# Mutational analysis of an antibody Fv designed against an SMI1-KNR4 protein

The starting design was an antibody Fv modelled against an SMI1-KNR4 cell-wall protein from Burkholderiales, with both variable domains touching the target. All structures and effects described here were predicted, and none rests on a binding measurement.

Target sequence: MYDDLLPLKTPEKLLGNLKPVDAADLRRKHADLPDDYVSFLSRIGAGTIGRSQYSLYTGLVEPGFVYGDVPPQLAGVLLFGDDFQGFNAGFRTKTWEVVEIDPLDRRVHVAAPSFEAFIRNTIKNLL

Starting design: VH: DVQLVESGGGLVQPGGSRKLSCAASGFSISPFGMHWVRQAPEMGLEWVAYISYDGSEKYYGDTVKGRFTISRDNPKNTLFLQMTSLRSEDTAMYYCARGISPFDWGNLPMAYWGQGTSVTVSS VL: NIMLTQSPSSLAVSAGERVTMSCKSTQSLYDSEYNNTALAWYQQKPGQSPKLLIYWASRRYSGVPDRFTGSGSGTDFTLTINSVQPEDLAVYYCHQMYLGWTFGGGTKLEIK

Predicted structure:
């Protein structure tokens, strides 16, 4: 999975600053993680994408770790990244669909049906 | 409501000490790099100190190195600046500020700023 | 140490005019390790704390009006306000984050 993205991992390319994460460490923290998310972090990596255009965390982060008090609409959400503008992206863990959180009012909207769909679209838009 | 509130300023004699606090609300400081920046009256901005999200890295401006210590208490959601051997040149408004994104990815600007607390070093 | 020189130190314009201000660094601010340019612009209105406008030379922060544009690379940087509004009265600071965090001396913008 993601072998077609490996040419973008060369230095100065879009994914060149990403560093692989151990898949076993990820699943130790969250046993039921989507395979497409684990595969991306383990084969491609975490870190900054492009000219620091997107931040992909080394694992999932609880919303309370970022926001402090967590409003009800973020219940069951785990965060995997942000755009350096305050727009976090994460999973709604009941469905593992990707959601994005507006920093002004904490509104949640579905951004993609899966991590692979989200990350491929993000990469496409940055090329 | 995201806020950073500085406190602990005031009048202090030269050679004295002062500990500033910065209390965060509406977000957790735990994942963020945190800064102190100061502004002397009628002057520009001067960066003072940085502490990484996990506290493992601390950096200081040349004018305060060896006299000031930055620290954080993540459970209490509070940043500190311990100032010693204060000089008249340390008279300023002191701001705390938060990095724009979690973790330390390098070259992150400061996005959220407090309202500041005033320190006056005078006999 | 990296020094930042801003010019002009002050200027006054009428609302609706285009404003350009300069920031020059004593060395390149491009960081090949992170593939970004470590330069930001801050706005400080009278009696207020600074606010982030632009970072990494040209990226506009969330909520900043699109009349604010950052440009430049290497050592030469520009902040442009395309159509100045009365609320843009402020001092504007450039800031480098590459080697030791430093600020420029500021450019004061006044509205006639």
């Amino acid at each position: 999975m993601y072998d077609d993205l490996l040419p973008l991992k060369t230095p100065e390319k879009l994914l060149g600053n990403l560093k692989p994460v151990d898949a076993a460490d990820l699943r130790r923290k969250h046993a039921d993680l989507p395979d497409d998310y684990v595969s991306f972090l383990s084969r491609i990596g975490a870190g900054t994408i492009g000219r620091s255009q997107y931040s992909l965390y080394t694992g999932l982060v609880e919303p309370g770790f970022v926001y402090g008090d967590v409003p009800p609409q973020l219940a069951g959400v785990l965060l995997f990244g942000d755009d350096f503008q305050g727009f976090n992206a994460g999973f709604r863990t009941k469905t593992w669909e990707v959601v994005e959180i507006d920093p002004l009012d904490r509104r949640v909207h579905v951004a993609a049906p899966s991590f692979e769909a989200f990350i491929r679209n993000t990469i496409k838009n940055l090329l | 409501d995201v806020q950073l509130v500085e406190s602990g300023g005031g009048l202090v004699q030269p050679g004295g000490s002062r500990k500033l606090s910065c209390a965060a609300s509406g977000f957790s400081i735990s994942p963020f790099g945190m800064h102190w920046v100061r502004q002397a009256p009628e002057m520009g901005l001067e960066w003072v100190a940085y502490i990484s999200y996990d506290g493992s890295e601390k950096y200081y401006g040349d004018t305060v190195k060896g006299r000031f210590t930055i620290s954080r208490d993540n459970p209490k959601n509070t940043l500190f600046l311990q100032m010693t051997s204060l000089r008249s040149e340390d008279t300023a408004m002191y701001y705390c500020a938060r990095g724009i994104s979690p973790f330390d990815w390098g070259n992150l600007p400061m996005a959220y700023w407090g309202q500041g607390t005033s320190v006056t070093v005078s006999s | 140490n990296i020094m930042l020189t801003q010019s002009p130190s002050s200027l006054a314009v009428s609302a609706g005019e285009r404003v350009t201000m300069s920031c020059k660094s004593t060395q390149s601010l491009y960081d090949s390790e992170y593939n970004n340019t470590a330069l930001a612009w801050y706005q400080q209105k009278p009696g207020q704390s600074p606010k982030l406008l632009i970072y990494w030379a040209s990226r506009r922060y969330s909520g900043v009006p699109d009349r604010f544009t950052g440009s430049g690379s290497g050592t030469d940087f520009t902040l442009t306000i395309n159509s100045v509004q009365p609320e843009d009265l402020a001092v504007y600071y450039c800031h480098q984050m590459y080697l030791g965090w430093t600020f420029g001396g500021g450019t004061k913008l006044e509205i006639k």

Residues are numbered sequentially along each chain. Binder residues carry the prefix VH or VL, and unprefixed residues belong to the target.

CDR-H1 lay against the helical residues F65 and V66. CDR-H3 spread over Y57, V61, F65 and T48 and gathered several side chains around the loop residue F84. CDR-L1 met R51 and S52, while CDR-L2 and the adjacent framework reached S52, Q53 and the stretch from D83 to Q85. Each design was compared with the parent sequence, meaning the best obtained up to that point.

## 1. VH S101G and VL R59T

Together, VH S101G and VL R59T were predicted to diminish binding. VH S101 had hydrogen-bonded to D82 and rested against F84, while VL R59 had bonded to the backbone of S52, Q53 and D83. Glycine lacks the hydroxyl and threonine the reach, so either could have been responsible. The design could not be placed reliably and was dropped.

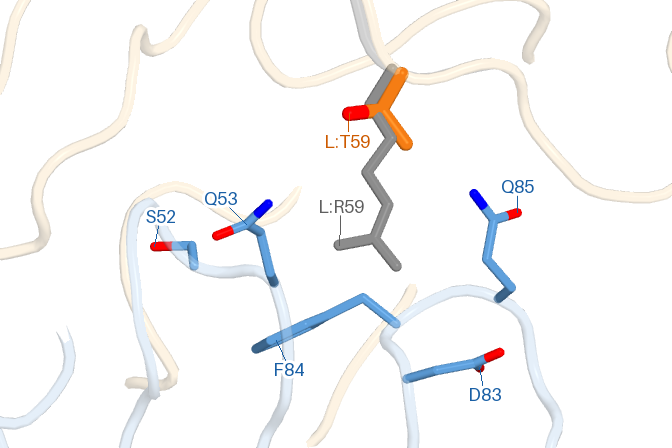
VL R59T overlaid on the parent pose near S52, Q53 and D83, with the old side chain gray, the new one orange and target residues blue. Only one of the repeated predictions is pictured each time, with dashes for its possible hydrogen bonds; only those that persist from model to model count as bonds in the text.

## 2. VL Y61R

VL Y61R was predicted to boost binding greatly. The CDR-L2 tyrosine had lain against Q85, whereas the arginine only grazed it, so the contacts did not explain the gain. The mutation entered the parent sequence.

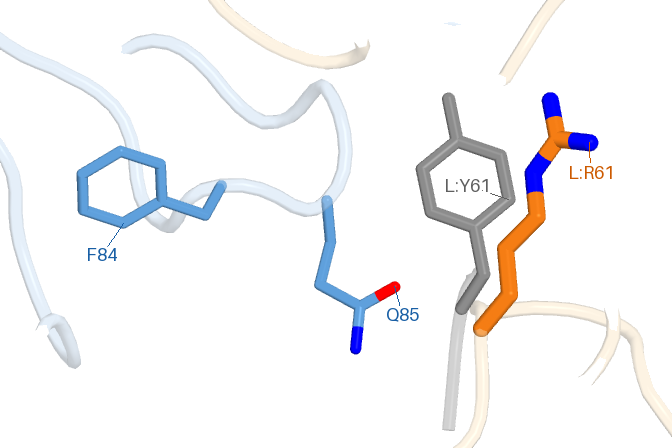
VL Y61R beside F84 and Q85.

## 3. VL R59T

On its own, VL R59T was predicted to diminish binding sharply. In the new parent, this CDR-L2 arginine hydrogen-bonded to the backbone of S52 and D83. Threonine was probably too short to bridge those loops. No dependable pose emerged, and arginine was retained.

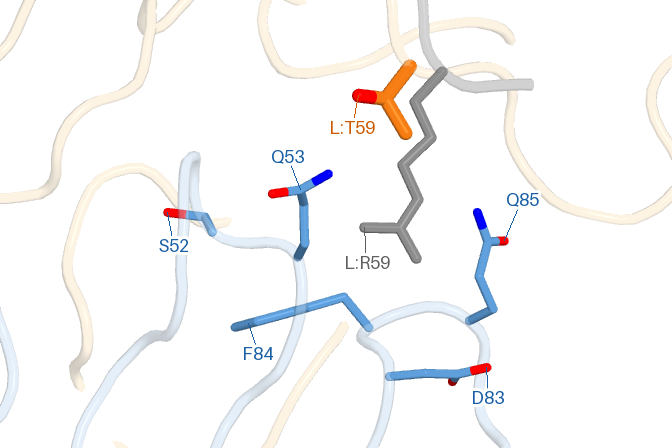
VL R59T with S52, Q53, D83, F84 and Q85.

## 4. VH P102L and VH W105N

The CDR-H3 pair VH P102L and VH W105N was predicted to diminish binding severely. The proline had contacted Y57, and the tryptophan had covered G47, T48 and F84 while hydrogen-bonding to S55. The new pose was uncertain, and this design alone could not separate the mutations. The parent stood.

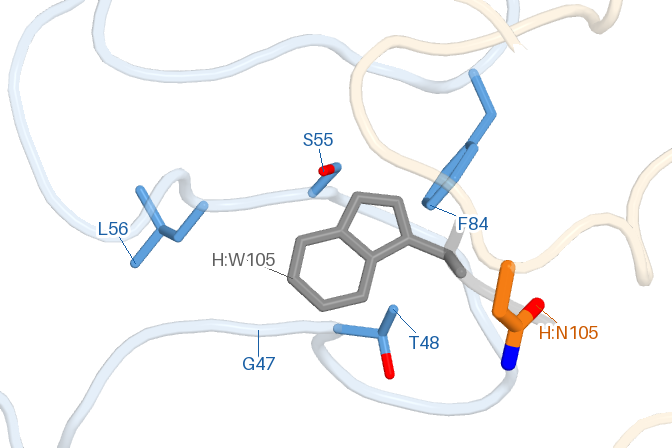
VH W105N overlaid on the parent pose near G47, T48, S55 and F84.

## 5. VH G99N

VH G99N was predicted to diminish binding and was not kept. Neither residue at this CDR-H3 position touched the target consistently, so contacts offered no explanation. The loop may have relied on the small size or flexibility of glycine.

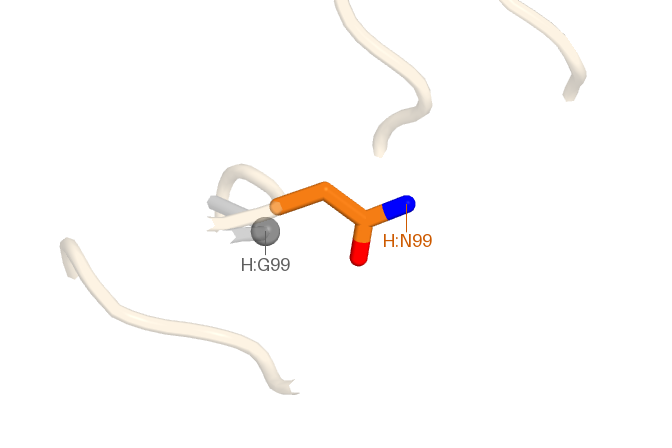
VH G99N, with no target residue close enough to be drawn.

## 6. VH L108W and VL Y34E

Combining VH L108W with VL Y34E was predicted to diminish binding markedly. The leucine had leaned on F84, and the tyrosine's backbone had hydrogen-bonded to S52. Crowding near F84 or the swap of a ring for a charge could have contributed, but the model gave no trustworthy pose. Both mutations were discarded.

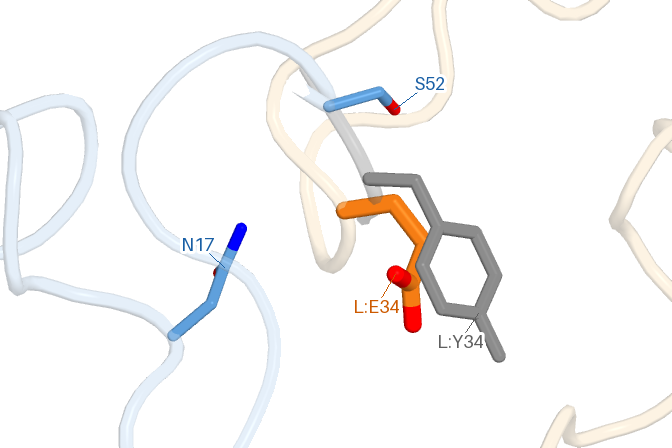
VL Y34E near N17 and S52.

## 7. VH W105D and VL Y30D

The mutations VH W105D and VL Y30D were predicted to diminish binding greatly. The tyrosine had only brushed R51, whereas the tryptophan had spanned G47, T48, S55 and F84, a surface that a small, charged aspartate would probably cover poorly. The new contacts and each mutation's share remained unresolved, and neither was kept.

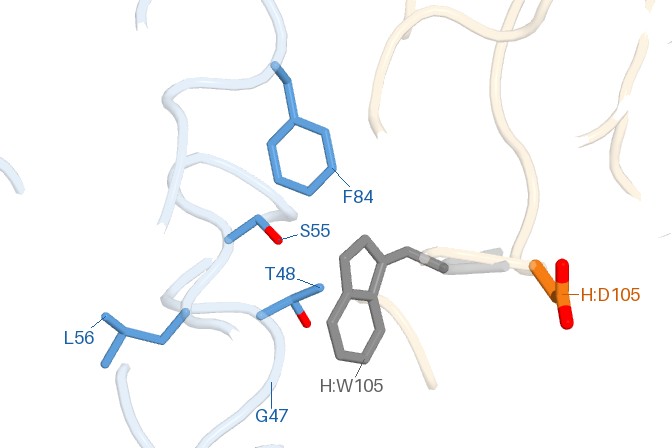
VH W105D superposed on the parent pose beside T48, S55 and F84.

## 8. VH G26W, VH S28Y, VH L108Y and VL R61T

A design carrying VH G26W, VH S28Y, VH L108Y and VL R61T was predicted to diminish binding strongly. VH G26 and VH S28 had hydrogen-bonded through their backbones to R106 and V66, respectively, and VH L108 had contacted F84. The added rings may have fitted poorly, although the favorable arginine near Q85 was also removed. The design had no clear placement and was set aside.

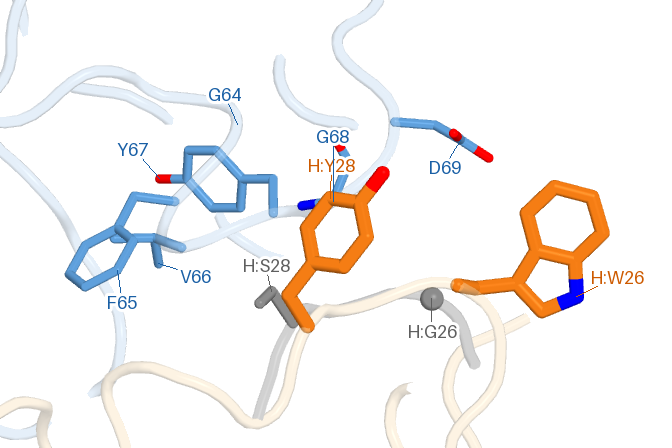
VH S28Y and VH G26W overlaid on the parent pose along G64 to D69.

## 9. VH S30R, VH F32I, VL Y30W and VL S62P

Jointly, VH S30R, VH F32I, VL Y30W and VL S62P were predicted to diminish binding steeply. The original residues had touched F65, V66, R51 (faintly) and Q85, respectively. Proline lacks an amide hydrogen and could have disrupted the backbone bond from VL S62 to Q85. No reliable pose or single cause was identified, and the parent was unchanged.

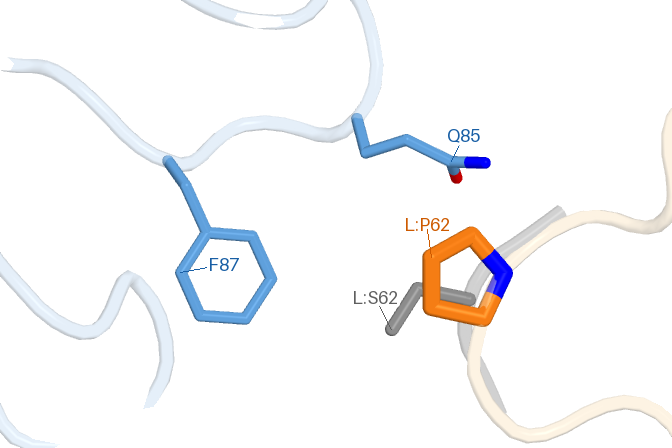
VL S62P superposed on the parent pose near Q85 and F87.

## 10. VH W105N

VH W105N alone was predicted to diminish binding severely, enough to account for design 4. With asparagine, the Fv found no well-defined position. This parent apparently depended on the indole's contacts with G47, T48, S55 and F84, and the design was dropped.

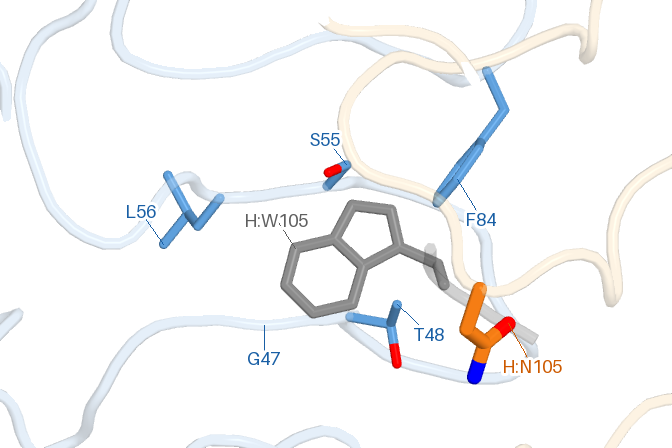
VH W105N laid onto the parent pose with G47, T48, S55, L56 and F84.

## 11. VH F27L, VL Y34Q, VL N35Y and VL R59H

Introducing VH F27L, VL Y34Q, VL N35Y and VL R59H was predicted to diminish binding substantially. VH F27 had skimmed V66 to G68, while the VL residues had supplied hydrogen bonds to R51, S52 and D83. Damage to that polar network would be consistent with design 3, but the pose was too uncertain to confirm it. None was carried forward.

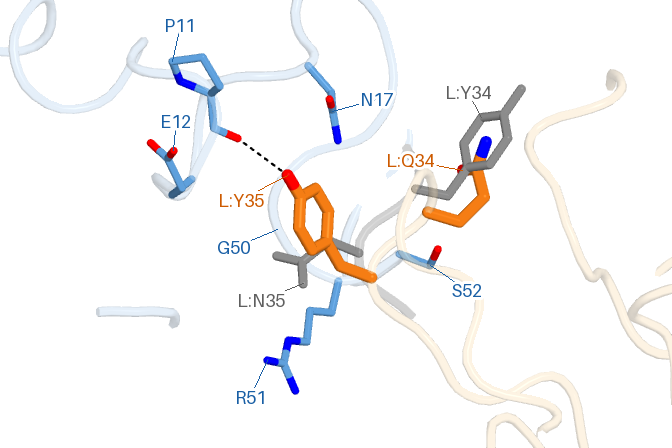
VL N35Y and VL Y34Q near N17, G50, R51 and S52.

## 12. VH S30Y

The CDR-H1 mutation VH S30Y was predicted to diminish binding sharply. Serine had sat against F65, where there may have been too little room for a ring. The tyrosine design could not be positioned with confidence and was rejected.

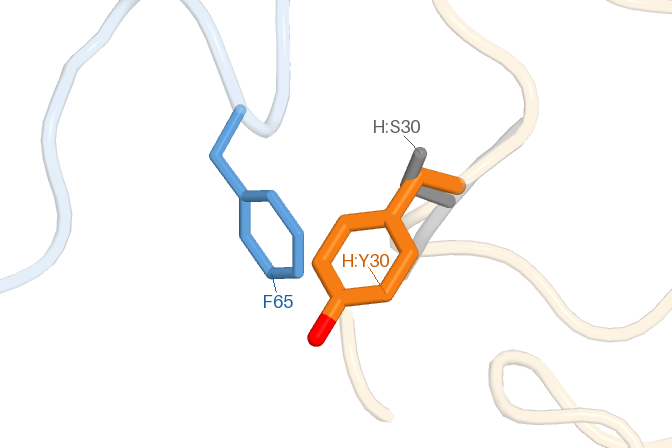
VH S30Y overlaid on the parent pose beside F65.

## 13. VH S30G, VH W105N, VL T37P and VL Y55M

Together, VH S30G, VH W105N, VL T37P and VL Y55M were predicted to boost binding, and all entered the parent sequence. Contact at the mutated sites thinned. VH G30 only grazed F65, VH N105 held none of the tryptophan's contacts, and VL M55 brushed F84 and Q85 without the tyrosine's hydrogen bonds. VL position 37 had no lasting target contact before or after.

Elsewhere, CDR-L1 engaged differently. The VL S32 backbone gained a hydrogen bond to N17, and VL Y34 gained a main-chain pairing with S52 and packing against F84, although VL N36 no longer packed against S52. Proline may have reshaped this loop and offset the missing tryptophan, but no design isolated its effect.

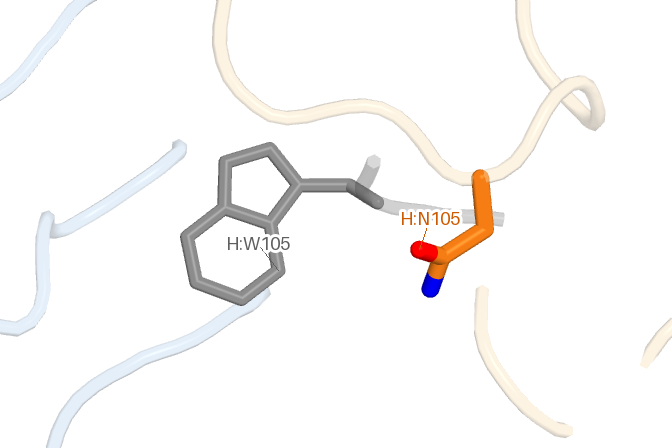
VH W105N with the old binder laid onto the new pose and no target residue close enough to be drawn.

## 14. VH I100L and VL Y34F

Pairing VH I100L with VL Y34F was predicted to diminish binding greatly. Leucine still contacted F84, as isoleucine had. Phenylalanine preserved the backbone bonds to S52 but lay against T48 and S52 instead of F84. The fit around F84 may therefore have been sensitive to either small change. Neither was adopted.

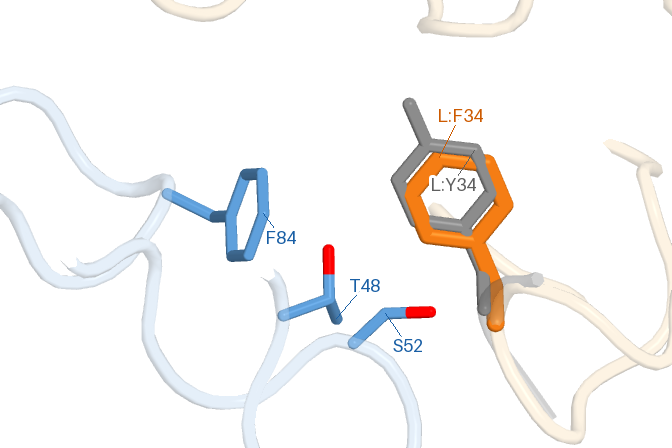
VL Y34F among T48, S52 and F84.

## 15. VH G30S and VH P102L

VH G30S combined with VH P102L was predicted to boost binding. Serine restored the packing against F65, while leucine kept the proline's contact with Y57 and also reached V66. Fuller coverage of this hydrophobic patch plausibly helped, although the credit could not be divided. Both were carried forward.

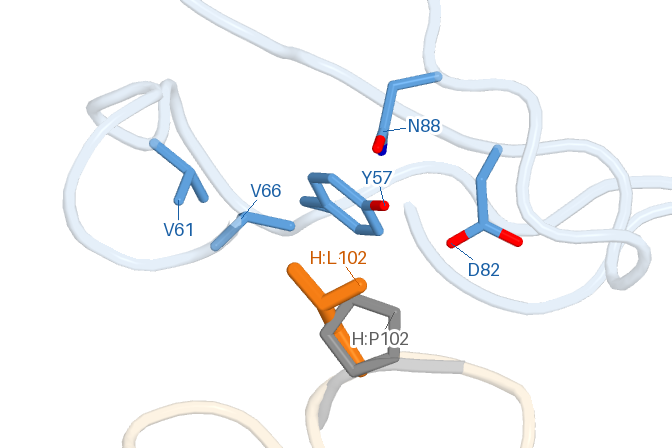
VH P102L with Y57, V61, V66, D82 and N88.

## 16. VH F27S, VH S28I, VH P31M and VL R60Y

The set VH F27S, VH S28I, VH P31M and VL R60Y was predicted to diminish binding strongly. VH F27 had made only glancing contacts, VH S28 had paired with the V66 backbone, and VH P31 had rested on F65 and V66. The VL R60 backbone had bonded to Q85. CDR-H1 may have lost its shape, though no credible pose was available to show this. The parent was retained.

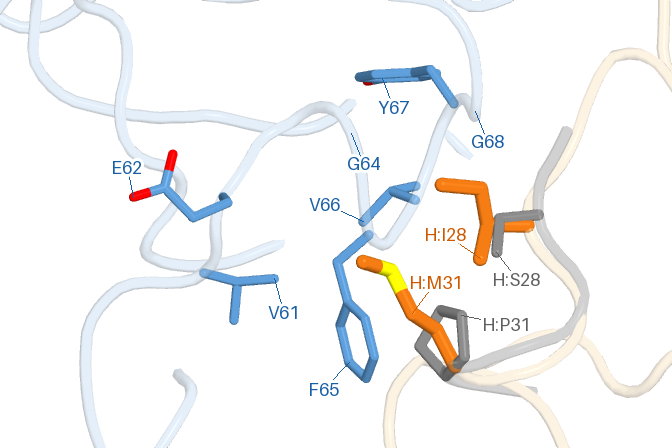
VH S28I and VH P31M superposed on the parent pose near V61 and G64 to G68.

## 17. VH F27M, VH S28L, VH F32Y and VH L108K

In combination, VH F27M, VH S28L, VH F32Y and VH L108K were predicted to diminish binding markedly and were not kept. VH L28 lay along F65 to G68 but lacked the backbone bond to V66. VH M27 made no persistent contact, and VH Y32 only skimmed V66. Packing of VH S30 against F65 and VH P31 against V66 also vanished, as did a bond from VL N35 to the G50 backbone. VH K108 still met F84 but brought a charge to a nonpolar site. An unseated CDR-H1, that charge or both could explain the loss.

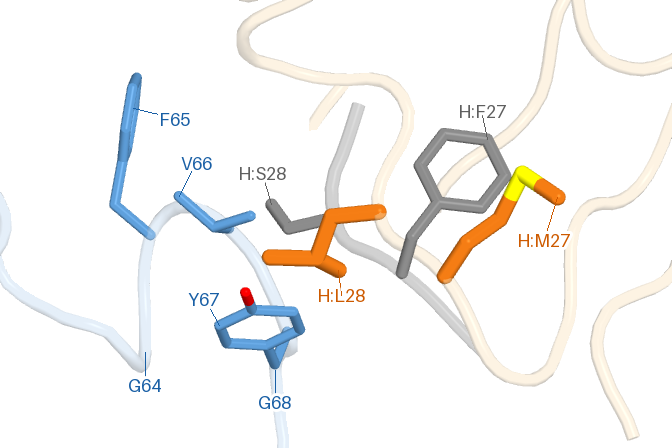
VH S28L and VH F27M beside G64 to G68.

## Final design and interface preferences

Design 15 was the best overall. It differed from the start by VH P102L, VH W105N, VL T37P, VL Y55M and VL Y61R, which together were predicted to boost binding greatly, and its interface was modelled with confidence.

Final sequence: VH: DVQLVESGGGLVQPGGSRKLSCAASGFSISPFGMHWVRQAPEMGLEWVAYISYDGSEKYYGDTVKGRFTISRDNPKNTLFLQMTSLRSEDTAMYYCARGISLFDNGNLPMAYWGQGTSVTVSS VL: NIMLTQSPSSLAVSAGERVTMSCKSTQSLYDSEYNNPALAWYQQKPGQSPKLLIMWASRRRSGVPDRFTGSGSGTDFTLTINSVQPEDLAVYYCHQMYLGWTFGGGTKLEIK

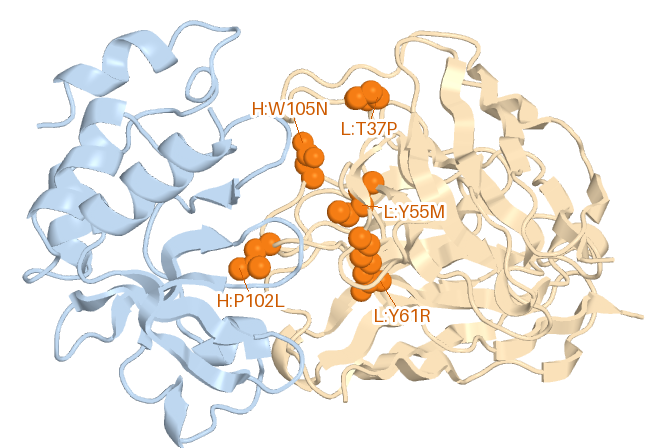
The final complex, with the target pale blue, the binder pale orange and side chains that differ from the start shown as orange spheres.

The predictions favored close, largely nonpolar packing at two target sites. F84 was surrounded by VH I100, VH S101, VH L108, VL Y34 and VL W56, with the serine also bonding to D82. The patch of Y57, V61, F65 and V66 was covered by VH L102, VH F103, VH P31, VH F32 and the small VH S30.

Around these sites, the favored designs held a long hydrogen-bond donor, VL R59, between the backbones of S52 and D83, and polar CDR-L1 asparagines facing N17 and G50 to S52. Binder backbone groups bonded to V66, R106 and Q85. Arginine was preferred to tyrosine at VL position 61 despite minimal contact.

The predictions argued against shortening VL R59, placing a bulky residue at VH position 30 or introducing asparagine at VH position 99. Extensive CDR-H1 changes and aromatic or charged replacements for VH L108 also fared poorly, though they were tested only in combinations. VH W105 was dispensable only alongside other mutations, in designs where CDR-L1 engaged the target more fully.